# Changes to an antibody Fv directed at flagellar assembly factor FliW

The target, FliW from Brevibacillus: MTEPVDRLKPLKVFFEEGLPGFHEYHFFQLQQPEPGSPYFVLTSLDNPSIELGAIDPFHFFPSYEFTLSEYDKDRMRIGEESSIIIVNIVTLHPDGLVTVNLKAPVVINLENRMAKQIILNEEKYPIRQPLFTVQSKVAQE

The starting Fv, numbered sequentially along each chain: VH: QVQLVQSGAEMKKPGASVKVSCKASGYTSTNLVIHWVRQAPGQGLEWMGWINVNIGYANYAQKFQDWVTMTRDTSINTAYMELRLRSDDTAVYYCARDAEDGGEIYIADWGQGTLVTVSS VL: DIQMTQSPSFLSASVGDRVTITCRASQGILDYLAWYQQKPGKAPKLLIYAADKLERGVPSRFGGSGSGTEFTLTISSLQPEDFATYYCQQHYLGTATFGPGTKVEIK

Folding the sequences together gives this model.
């Protein structure tokens, strides 16, 4: 590859079955608030009040791994040479702890912009893996 | 049994480059993540960065960002570290495999080390 | 960058002694801390990960504790094979810096 594509421009992605918990919402915009950072935001284009923080799991958990099922590969048209990215959704808790859902990666096929949140069958990864703590002075809900 | 086998010792002059290899075998995970750590004679351990051999992602320690290059060859489960040498870069260079168990990160498997000697 | 410090830099002790080594991080790192043992001419060996979890095959006389910015490695009864240099390492937010080491020698 002779041209750099190491920064992600805002990317519209399609969840054929929606996100778990948000099955009505199919179109999201994925973006990096800071170019090149491991932090992402998914914003629903169907309902802009739905905004989800996400991270590049391989940056924070370098050995993070899972196997896509043949069913999911077929549905998403993922082959050996497909370009995909993985992001995992984060949650801010009332005590200031931010956790990442390592059990449910979001897989995005960059070639066709299809996306799906995969629920891993393995008991290996937690839903609420600690990531960092913030000191919030903004109105907490 | 997990093994990380590094290339042999090197004797180099300042300004030359060295490329150290690290071939992994016997691990059961699908991803292979290799850290590079150096140790100058009589000194402590200095983390240089890591590379995911399968995905090609690399993260460098800030000190090494502009001067070390990490590469890989997925087909032979091998990581490489390349460095343009200065006179003070004499050290043992280790590779080590990053592993995790359910989000708990640890580095348990280490290569034998590669002594790189820089002499004028 | 997260800087790690260790104290003491050097420790002289007798077989059977209880040994305590402290590691400090320049910012909070939750429990993302590991401890390693290194003997001369050998690669480091993992002892403790996640601040307090004992690696498989490591003797139970080794223990780790702490979270946030201050961590401790304890050897409850020092054995002849424990004379080595001990390093802490943070593994927080994608980096993996080491402390400067603590050398444990026989008195």
């Amino acid at each position: 590859m002779t041209e750099p594509v190491d920064r992600l421009k805002p990317l519209k992605v399609f969840f054929e079955e929606g996100l778990p918990g948000f099955h009505e919402y199919h179109f999201f915009q994925l973006q990096q608030p800071e170019p090149g950072s491991p932090y992402f935001v998914l914003t629903s284009l169907d309902n802009p009040s739905i905004e989800l923080g996400a991270i590049d799991p391989f940056h924070f958990f370098p050995s993070y791994e899972f196997t896509l099922s043949e069913y999911d590969k077929d549905r998403m048209r993922i082959g050996e040479e497909s370009s995909i990215i993985i992001v995992n959704i984060v949650t801010l808790h009332p005590d200031g702890l931010v956790t990442v859902n390592l059990k449910a990666p979001v897989v995005i096929n960059l070639e066709n912009r299809m996306a799906k949140q995969i629920i891993l069958n393995e008991e290996k990864y937690p839903i609420r893996q600690p990531l960092f703590t913030v000191q919030s002075k903004v109105a907490q809900e | 049994q997990v093994q990380l086998v590094q290339s042999g010792a090197e004797m180099k002059k300042p300004g030359a480059s060295v490329k150290v290899s690290c071939k992994a075998s016997g691990y059961t995970s699908t991803n292979l993540v290799i850290h590079w750590v150096r140790q100058a004679p009589g000194q402590g351990l200095e983390w240089m960065g890591w590379i995911n051999v399968n995905i090609g992602y690399a993260n460098y320690a800030q000190k090494f960002q502009d001067w070390v290059t990490m590469t890989r060859d997925t087909s032979i489960n091998t990581a490489y570290m390349e460095l343009r040498l200065r006179s003070d870069d004499t050290a043992v260079y280790y590779c080590a495999r990053d592993a995790e168990d359910g989000g708990e990160i640890y580095i348990a498997d280490w290569g034998q080390g590669t002594l790189v000697t820089v002499s004028s | 960058d997260i800087q790690m410090t260790q104290s003491p830099s050097f420790l002289s002790a007798s077989v059977g002694d209880r040994v305590t080594i402290t590691c400090r991080a320049s910012q909070g790192i939750l429990d993302y801390l590991a401890w390693y043992q290194q003997k001369p001419g050998k690669a480091p060996k993992l002892l403790i990960y996640a601040a307090d979890k004992l690696e498989r095959g490591v003797p139970s006389r080794f223990g780790g504790s702490g979270s946030g910015t201050e961590f401790t490695l304890t050897i409850s009864s020092l054995q002849p094979e424990d004379f080595a240099t001990y390093y802490c390492q943070q593994h927080y937010l994608g980096t993996a810096t080491f402390g400067p080491g603590t050398k444990v020698e026989i008195k």

All structures and effects on binding reported here came from computation, not from experiment.

## Heavy-chain T30A/N52W

With T30A/N52W, predicted binding deteriorated sharply versus the starting design. In CDR-H1, T30 had hydrogen-bonded to target E65, while N52 in CDR-H2 only grazed target P62. Alanine lacks the hydroxyl, and tryptophan may have been too bulky, but the variant could not be placed reliably on the target, so both explanations remained tentative.

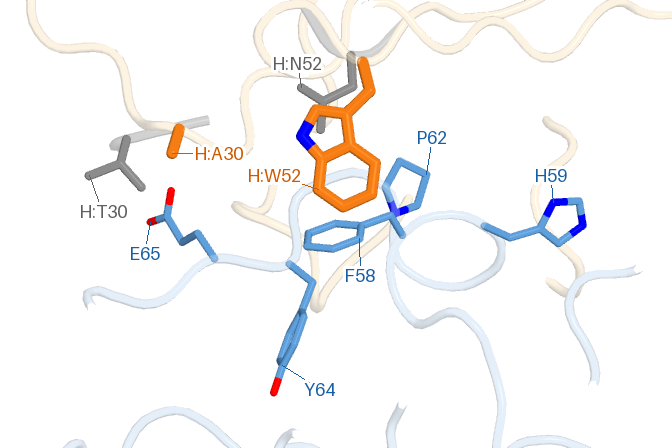
Heavy-chain T30A/N52W is laid onto the starting pose near target P62 and E65, with old side chains gray, new ones orange and target residues blue. The close-ups each come from a single predicted structure, whose polar contacts are dashed; the text goes by what most predictions agree on, which may be fewer bonds.

## Heavy-chain N31T/D98N

Tighter binding was computed for N31T/D98N. In CDR-H1, T31 gave up asparagine's hydrogen bond to the target Y64 backbone but added one to target E65. In CDR-H3, N98 kept a side-chain hydrogen bond to target S63, while the backbone bond passed to heavy-chain A99. A hydroxyl donor and the removal of a negative charge could each suit this acid-bearing target loop. Both changes were carried forward.

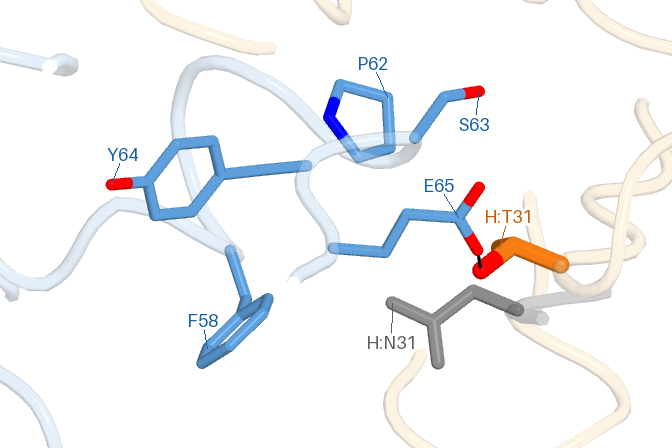
Heavy-chain N31T is shown with target S63, Y64 and E65.

## Heavy-chain I105M

The I105M variant was predicted to bind more strongly than the best design so far. Both side chains at this CDR-H3 position rested against target P62, but heavy-chain G103 now regained a backbone hydrogen bond to target Q129. Flexible, unbranched methionine perhaps let the loop settle more comfortably. The change was kept.

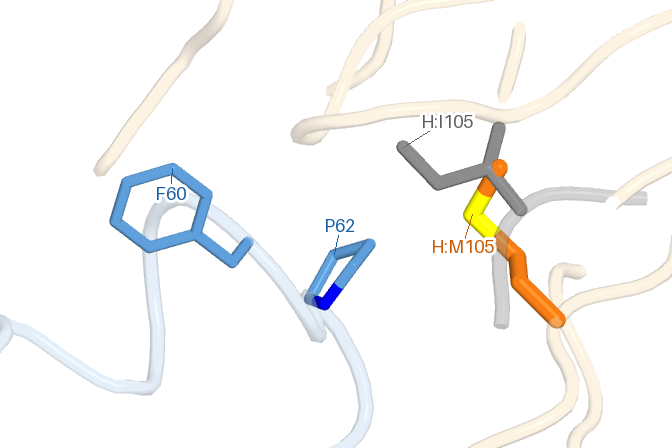
Heavy-chain I105M is shown with target F60 and P62.

## Heavy-chain N98G/light-chain Y92T

The modelled complex with N98G/Y92T held together far less tightly than the best design so far. Glycine lost the hydrogen bond to target S63, and heavy-chain T31 loosened its hold on target E65. In CDR-L3, threonine exchanged tyrosine's contact with target F132 for a hydrogen bond to the target L131 backbone. Losing either the polar anchor or the aromatic surface could have been costly.

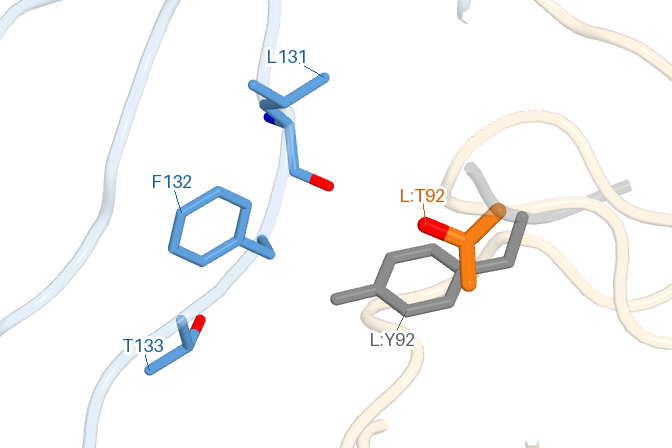
Light-chain Y92T is shown with target L131 and F132.

## Heavy-chain Y57R/light-chain L93G

Under Y57R/L93G, predicted binding declined. In CDR-H2, arginine traded tyrosine's contacts with target F58 and H59 for a salt bridge to target D56. In CDR-L3, glycine made a backbone hydrogen bond to target H59 but vacated leucine's place against target F60, L131 and F132. Uncovering that hydrophobic patch plausibly outweighed the polar gains.

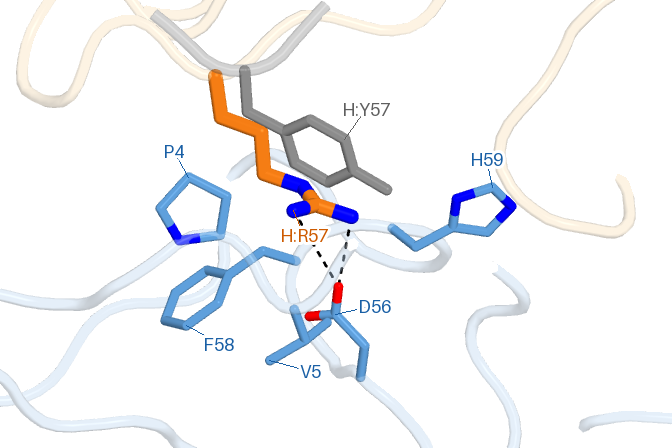
Heavy-chain Y57R is shown with target D56, F58 and H59.

## Heavy-chain Y57R/M105Q

For Y57R/M105Q, the computation gave tighter binding. R57 again paired with target D56, this time with light-chain L93 in place. Q105 preserved methionine's contact with target P62, added target F61 and hydrogen-bonded to the target S63 backbone. Glutamine offers similar reach with a polar tip, which seemed to suit this site. The individual contributions were unresolved, and both changes were carried forward.

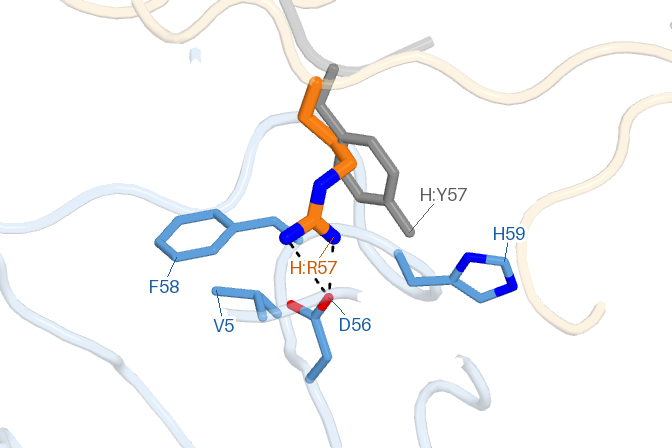
Heavy-chain Y57R is shown with target V5, D56, F58 and H59.

## Heavy-chain T31E/G102L

The T31E/G102L variant was expected to bind far more weakly than the best design so far. E31 replaced threonine's hydrogen bond to target E65 with a nearby like charge, a probable source of repulsion. In CDR-H3, L102 leaned against target K124, which glycine had only brushed, and the salt bridge from heavy-chain E100 to that lysine disappeared.

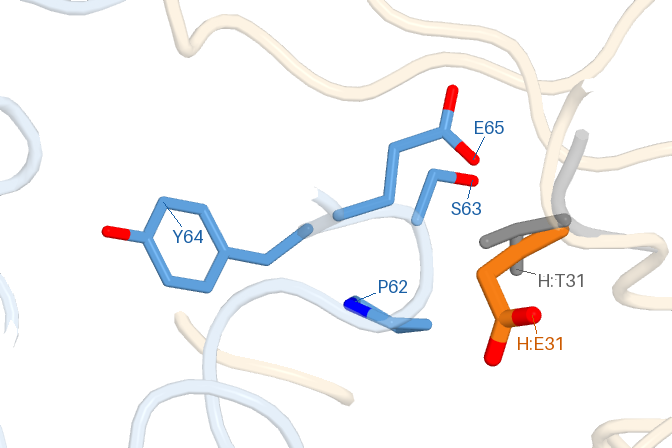
Heavy-chain T31E is shown with target S63, Y64 and E65.

## Heavy-chain E100D/light-chain Y92I

The complex carrying E100D/Y92I was predicted to be weaker than the best design so far. In CDR-H3, aspartate kept the hydrogen bond to target Y125 and avoided the like charge of target E65, but was apparently too short to bridge to target K124. I92 lost tyrosine's contact with target F132 and its hydrogen bond to the target L131 backbone.

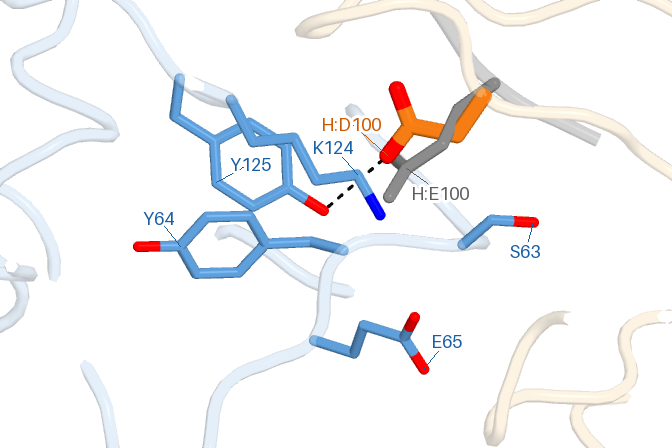
Heavy-chain E100D is shown with target E65, K124 and Y125.

## Heavy-chain A99V/light-chain G94Y

With A99V/G94Y, modelled binding worsened. Valine in CDR-H3, like alanine, scarcely reached target S63. Tyrosine in CDR-L3 gained contact with target H59 and F60, but heavy-chain G103 and light-chain Y92 lost their hydrogen bonds to the target. The added bulk may have displaced neighbouring interactions.

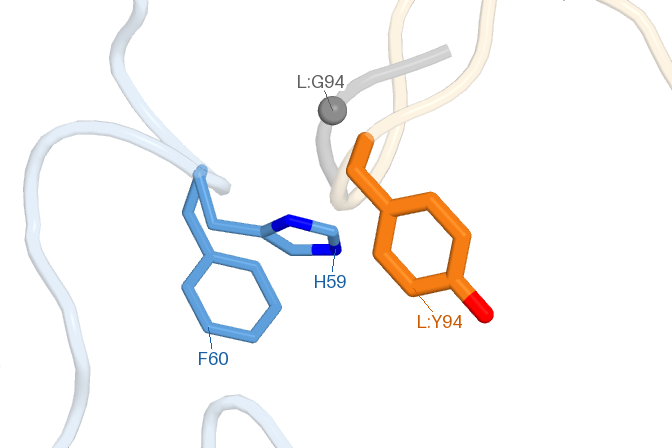
Light-chain G94Y is shown with target H59 and F60.

## Heavy-chain E100D/light-chain Y92S

Weaker binding was computed for E100D/Y92S. D100 again lacked the salt bridge to target K124, and S92 made no lasting target contact, so a hydroxyl alone did not reproduce tyrosine's interactions. Because both E100D variants also replaced light-chain Y92, the cost could not be assigned to either position.

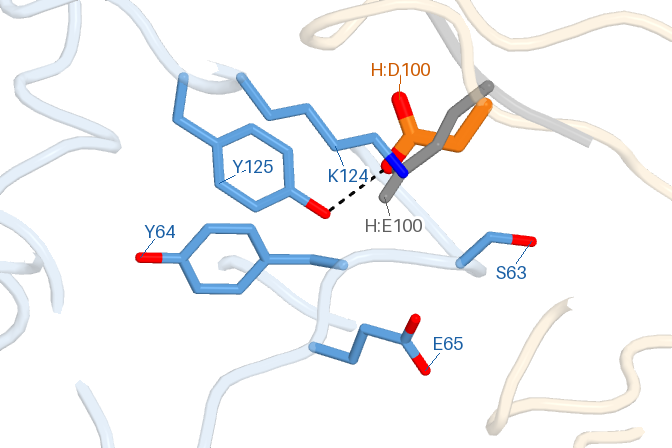
Heavy-chain E100D is shown with target S63, K124 and Y125.

## Heavy-chain N98V/G102L

Predicted binding of the N98V/G102L variant was much weaker than that of the best design so far. V98 lost asparagine's hydrogen bonds to target S63, and L102 found no stable partner. Heavy-chain W50 and I55 also lost contact with target H59 and F58, respectively, suggesting that the disturbance spread beyond CDR-H3.

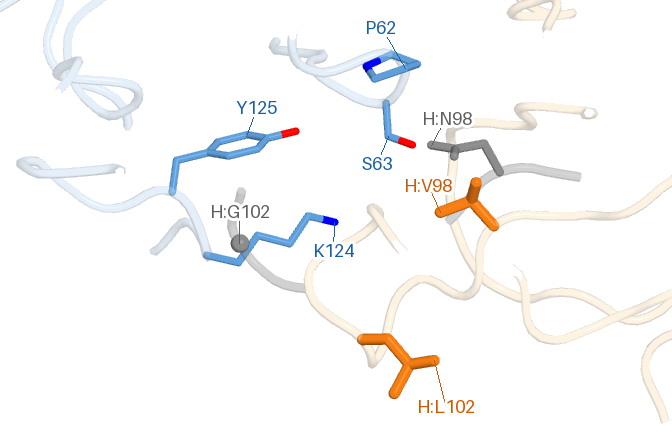
Heavy-chain N98V/G102L is shown with target S63, K124 and Y125.

## Heavy-chain A99P/light-chain L30F

The A99P/L30F complex was modelled as less tightly bound than the best design so far. In CDR-L1, phenylalanine extended leucine's contact with target P130 to target L97, L131 and F132. However, P99 lost alanine's slight contact with target S63, and heavy-chain N98 lost its backbone hydrogen bond there. Proline may have distorted CDR-H3, masking any benefit from the ring.

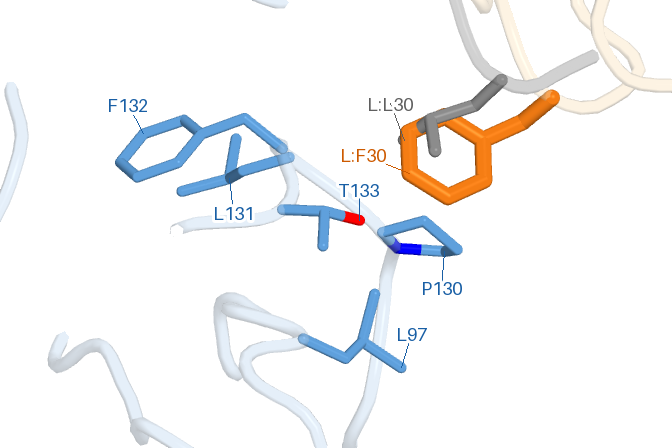
Light-chain L30F is shown with target L97, P130, L131 and F132.

## Heavy-chain Q105I/light-chain Y32W

With Q105I/Y32W, predicted binding fell steeply. Isoleucine still met target F61 but lost target P62 and the hydrogen bond to the target S63 backbone. In CDR-L1, tryptophan exchanged tyrosine's hydrogen bonds to target Q129 and the P130 backbone for contact with target F61. Polar interactions thus gave way to bulky side chains that may have crowded the same ring.

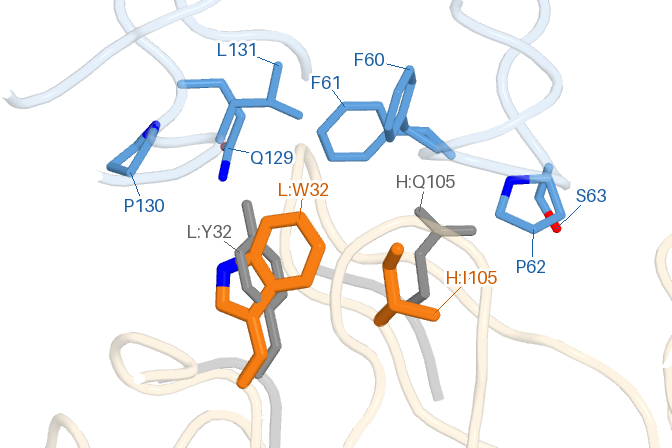
Heavy-chain Q105I/light-chain Y32W is shown with target F61, P62, S63, Q129 and P130.

## Heavy-chain G103H

The computation gave much weaker binding for G103H. Histidine lay against target P126 and Q129, but glycine's backbone hydrogen bond to Q129 vanished, and heavy-chain E100 no longer nestled against target S63 and Y125. This single change suggested that CDR-H3 needed glycine's small size or backbone freedom here.

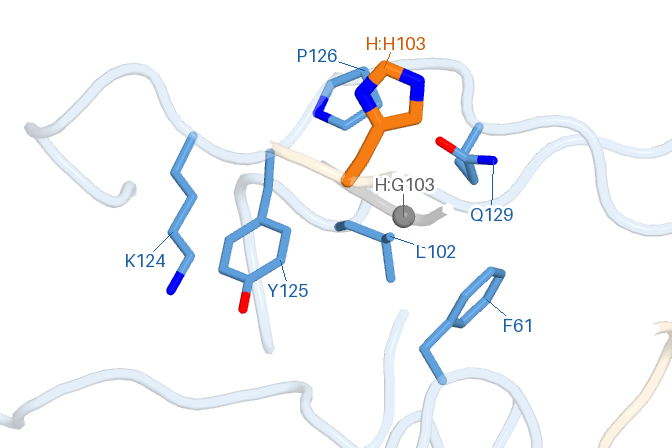
Heavy-chain G103H is shown with target Y125, P126 and Q129.

## Light-chain Y32T

The Y32T variant was predicted to bind about as well as the best design so far and was not adopted. Threonine lost the hydrogen bonds to target Q129 and P130, while light-chain L93 gained contact with target F132. The contacts did not fully explain this tolerance, but tyrosine's bonds appeared dispensable, so their loss alone was unlikely to explain the Q105I/Y32W result.

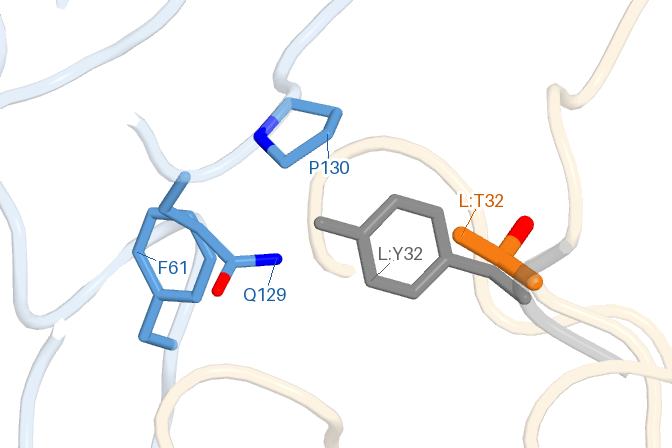
Light-chain Y32T is shown with target F61, Q129 and P130.

## Heavy-chain N98V/light-chain Y32E

The N98V/Y32E complex was computed to be far weaker than the best design so far. No trustworthy pose emerged, so its contacts were unknown. Valine removed the amide that had bonded to target S63, and glutamate introduced a charge where tyrosine had met target Q129 and P130. Either could have contributed.

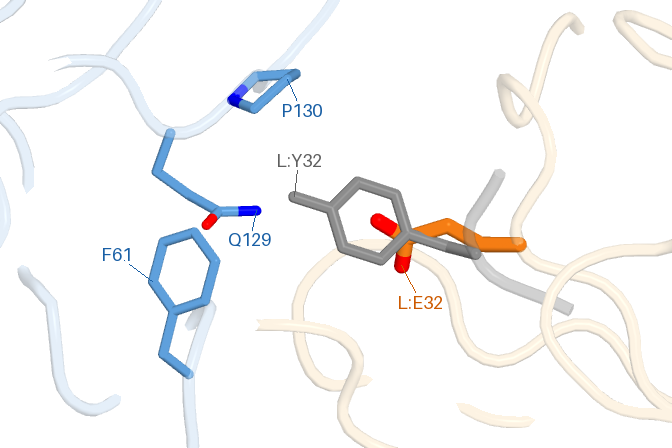
Light-chain Y32E is shown with target F61, Q129 and P130.

## What FliW wants from a binder

The best design overall carried heavy-chain N31T/Y57R/D98N/I105Q and the original light chain. Its interface was modelled with confidence, and its predicted binding was far stronger than at the start.

Its sequence: VH: QVQLVQSGAEMKKPGASVKVSCKASGYTSTTLVIHWVRQAPGQGLEWMGWINVNIGRANYAQKFQDWVTMTRDTSINTAYMELRLRSDDTAVYYCARNAEDGGEQYIADWGQGTLVTVSS VL: DIQMTQSPSFLSASVGDRVTITCRASQGILDYLAWYQQKPGKAPKLLIYAADKLERGVPSRFGGSGSGTEFTLTISSLQPEDFATYYCQQHYLGTATFGPGTKVEIK

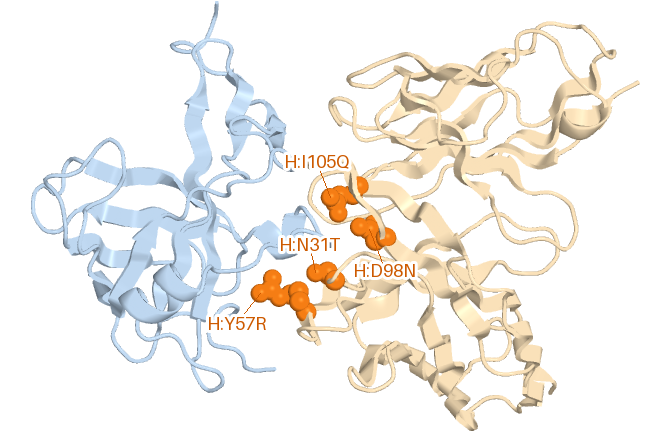
The whole final complex is shown with the target pale blue, the binder pale orange and side chains that differ from the start as orange spheres.

The predictions favored neutral hydrogen-bonding side chains along target S63 to E65: heavy-chain T31, N98 and Q105, the last also covering target F61 and P62. They favored complementary charges with long reach, heavy-chain R57 for target D56 and E100 for target K124. Light-chain Y92 and L93 supplied aromatic and aliphatic cover for target F60, L131 and F132, while heavy-chain V33, W50 and I55, never varied, met target F58, H59 and P62. Light-chain position 32 tolerated threonine.

The clearest thing to avoid was bulk at heavy-chain G103. The predictions also disfavored variants that put an acid beside target E65, removed the heavy-chain N98 amide, enlarged heavy-chain A99 or G102, or shrank light-chain Y92 or L93, although each of those changes was tested only alongside another.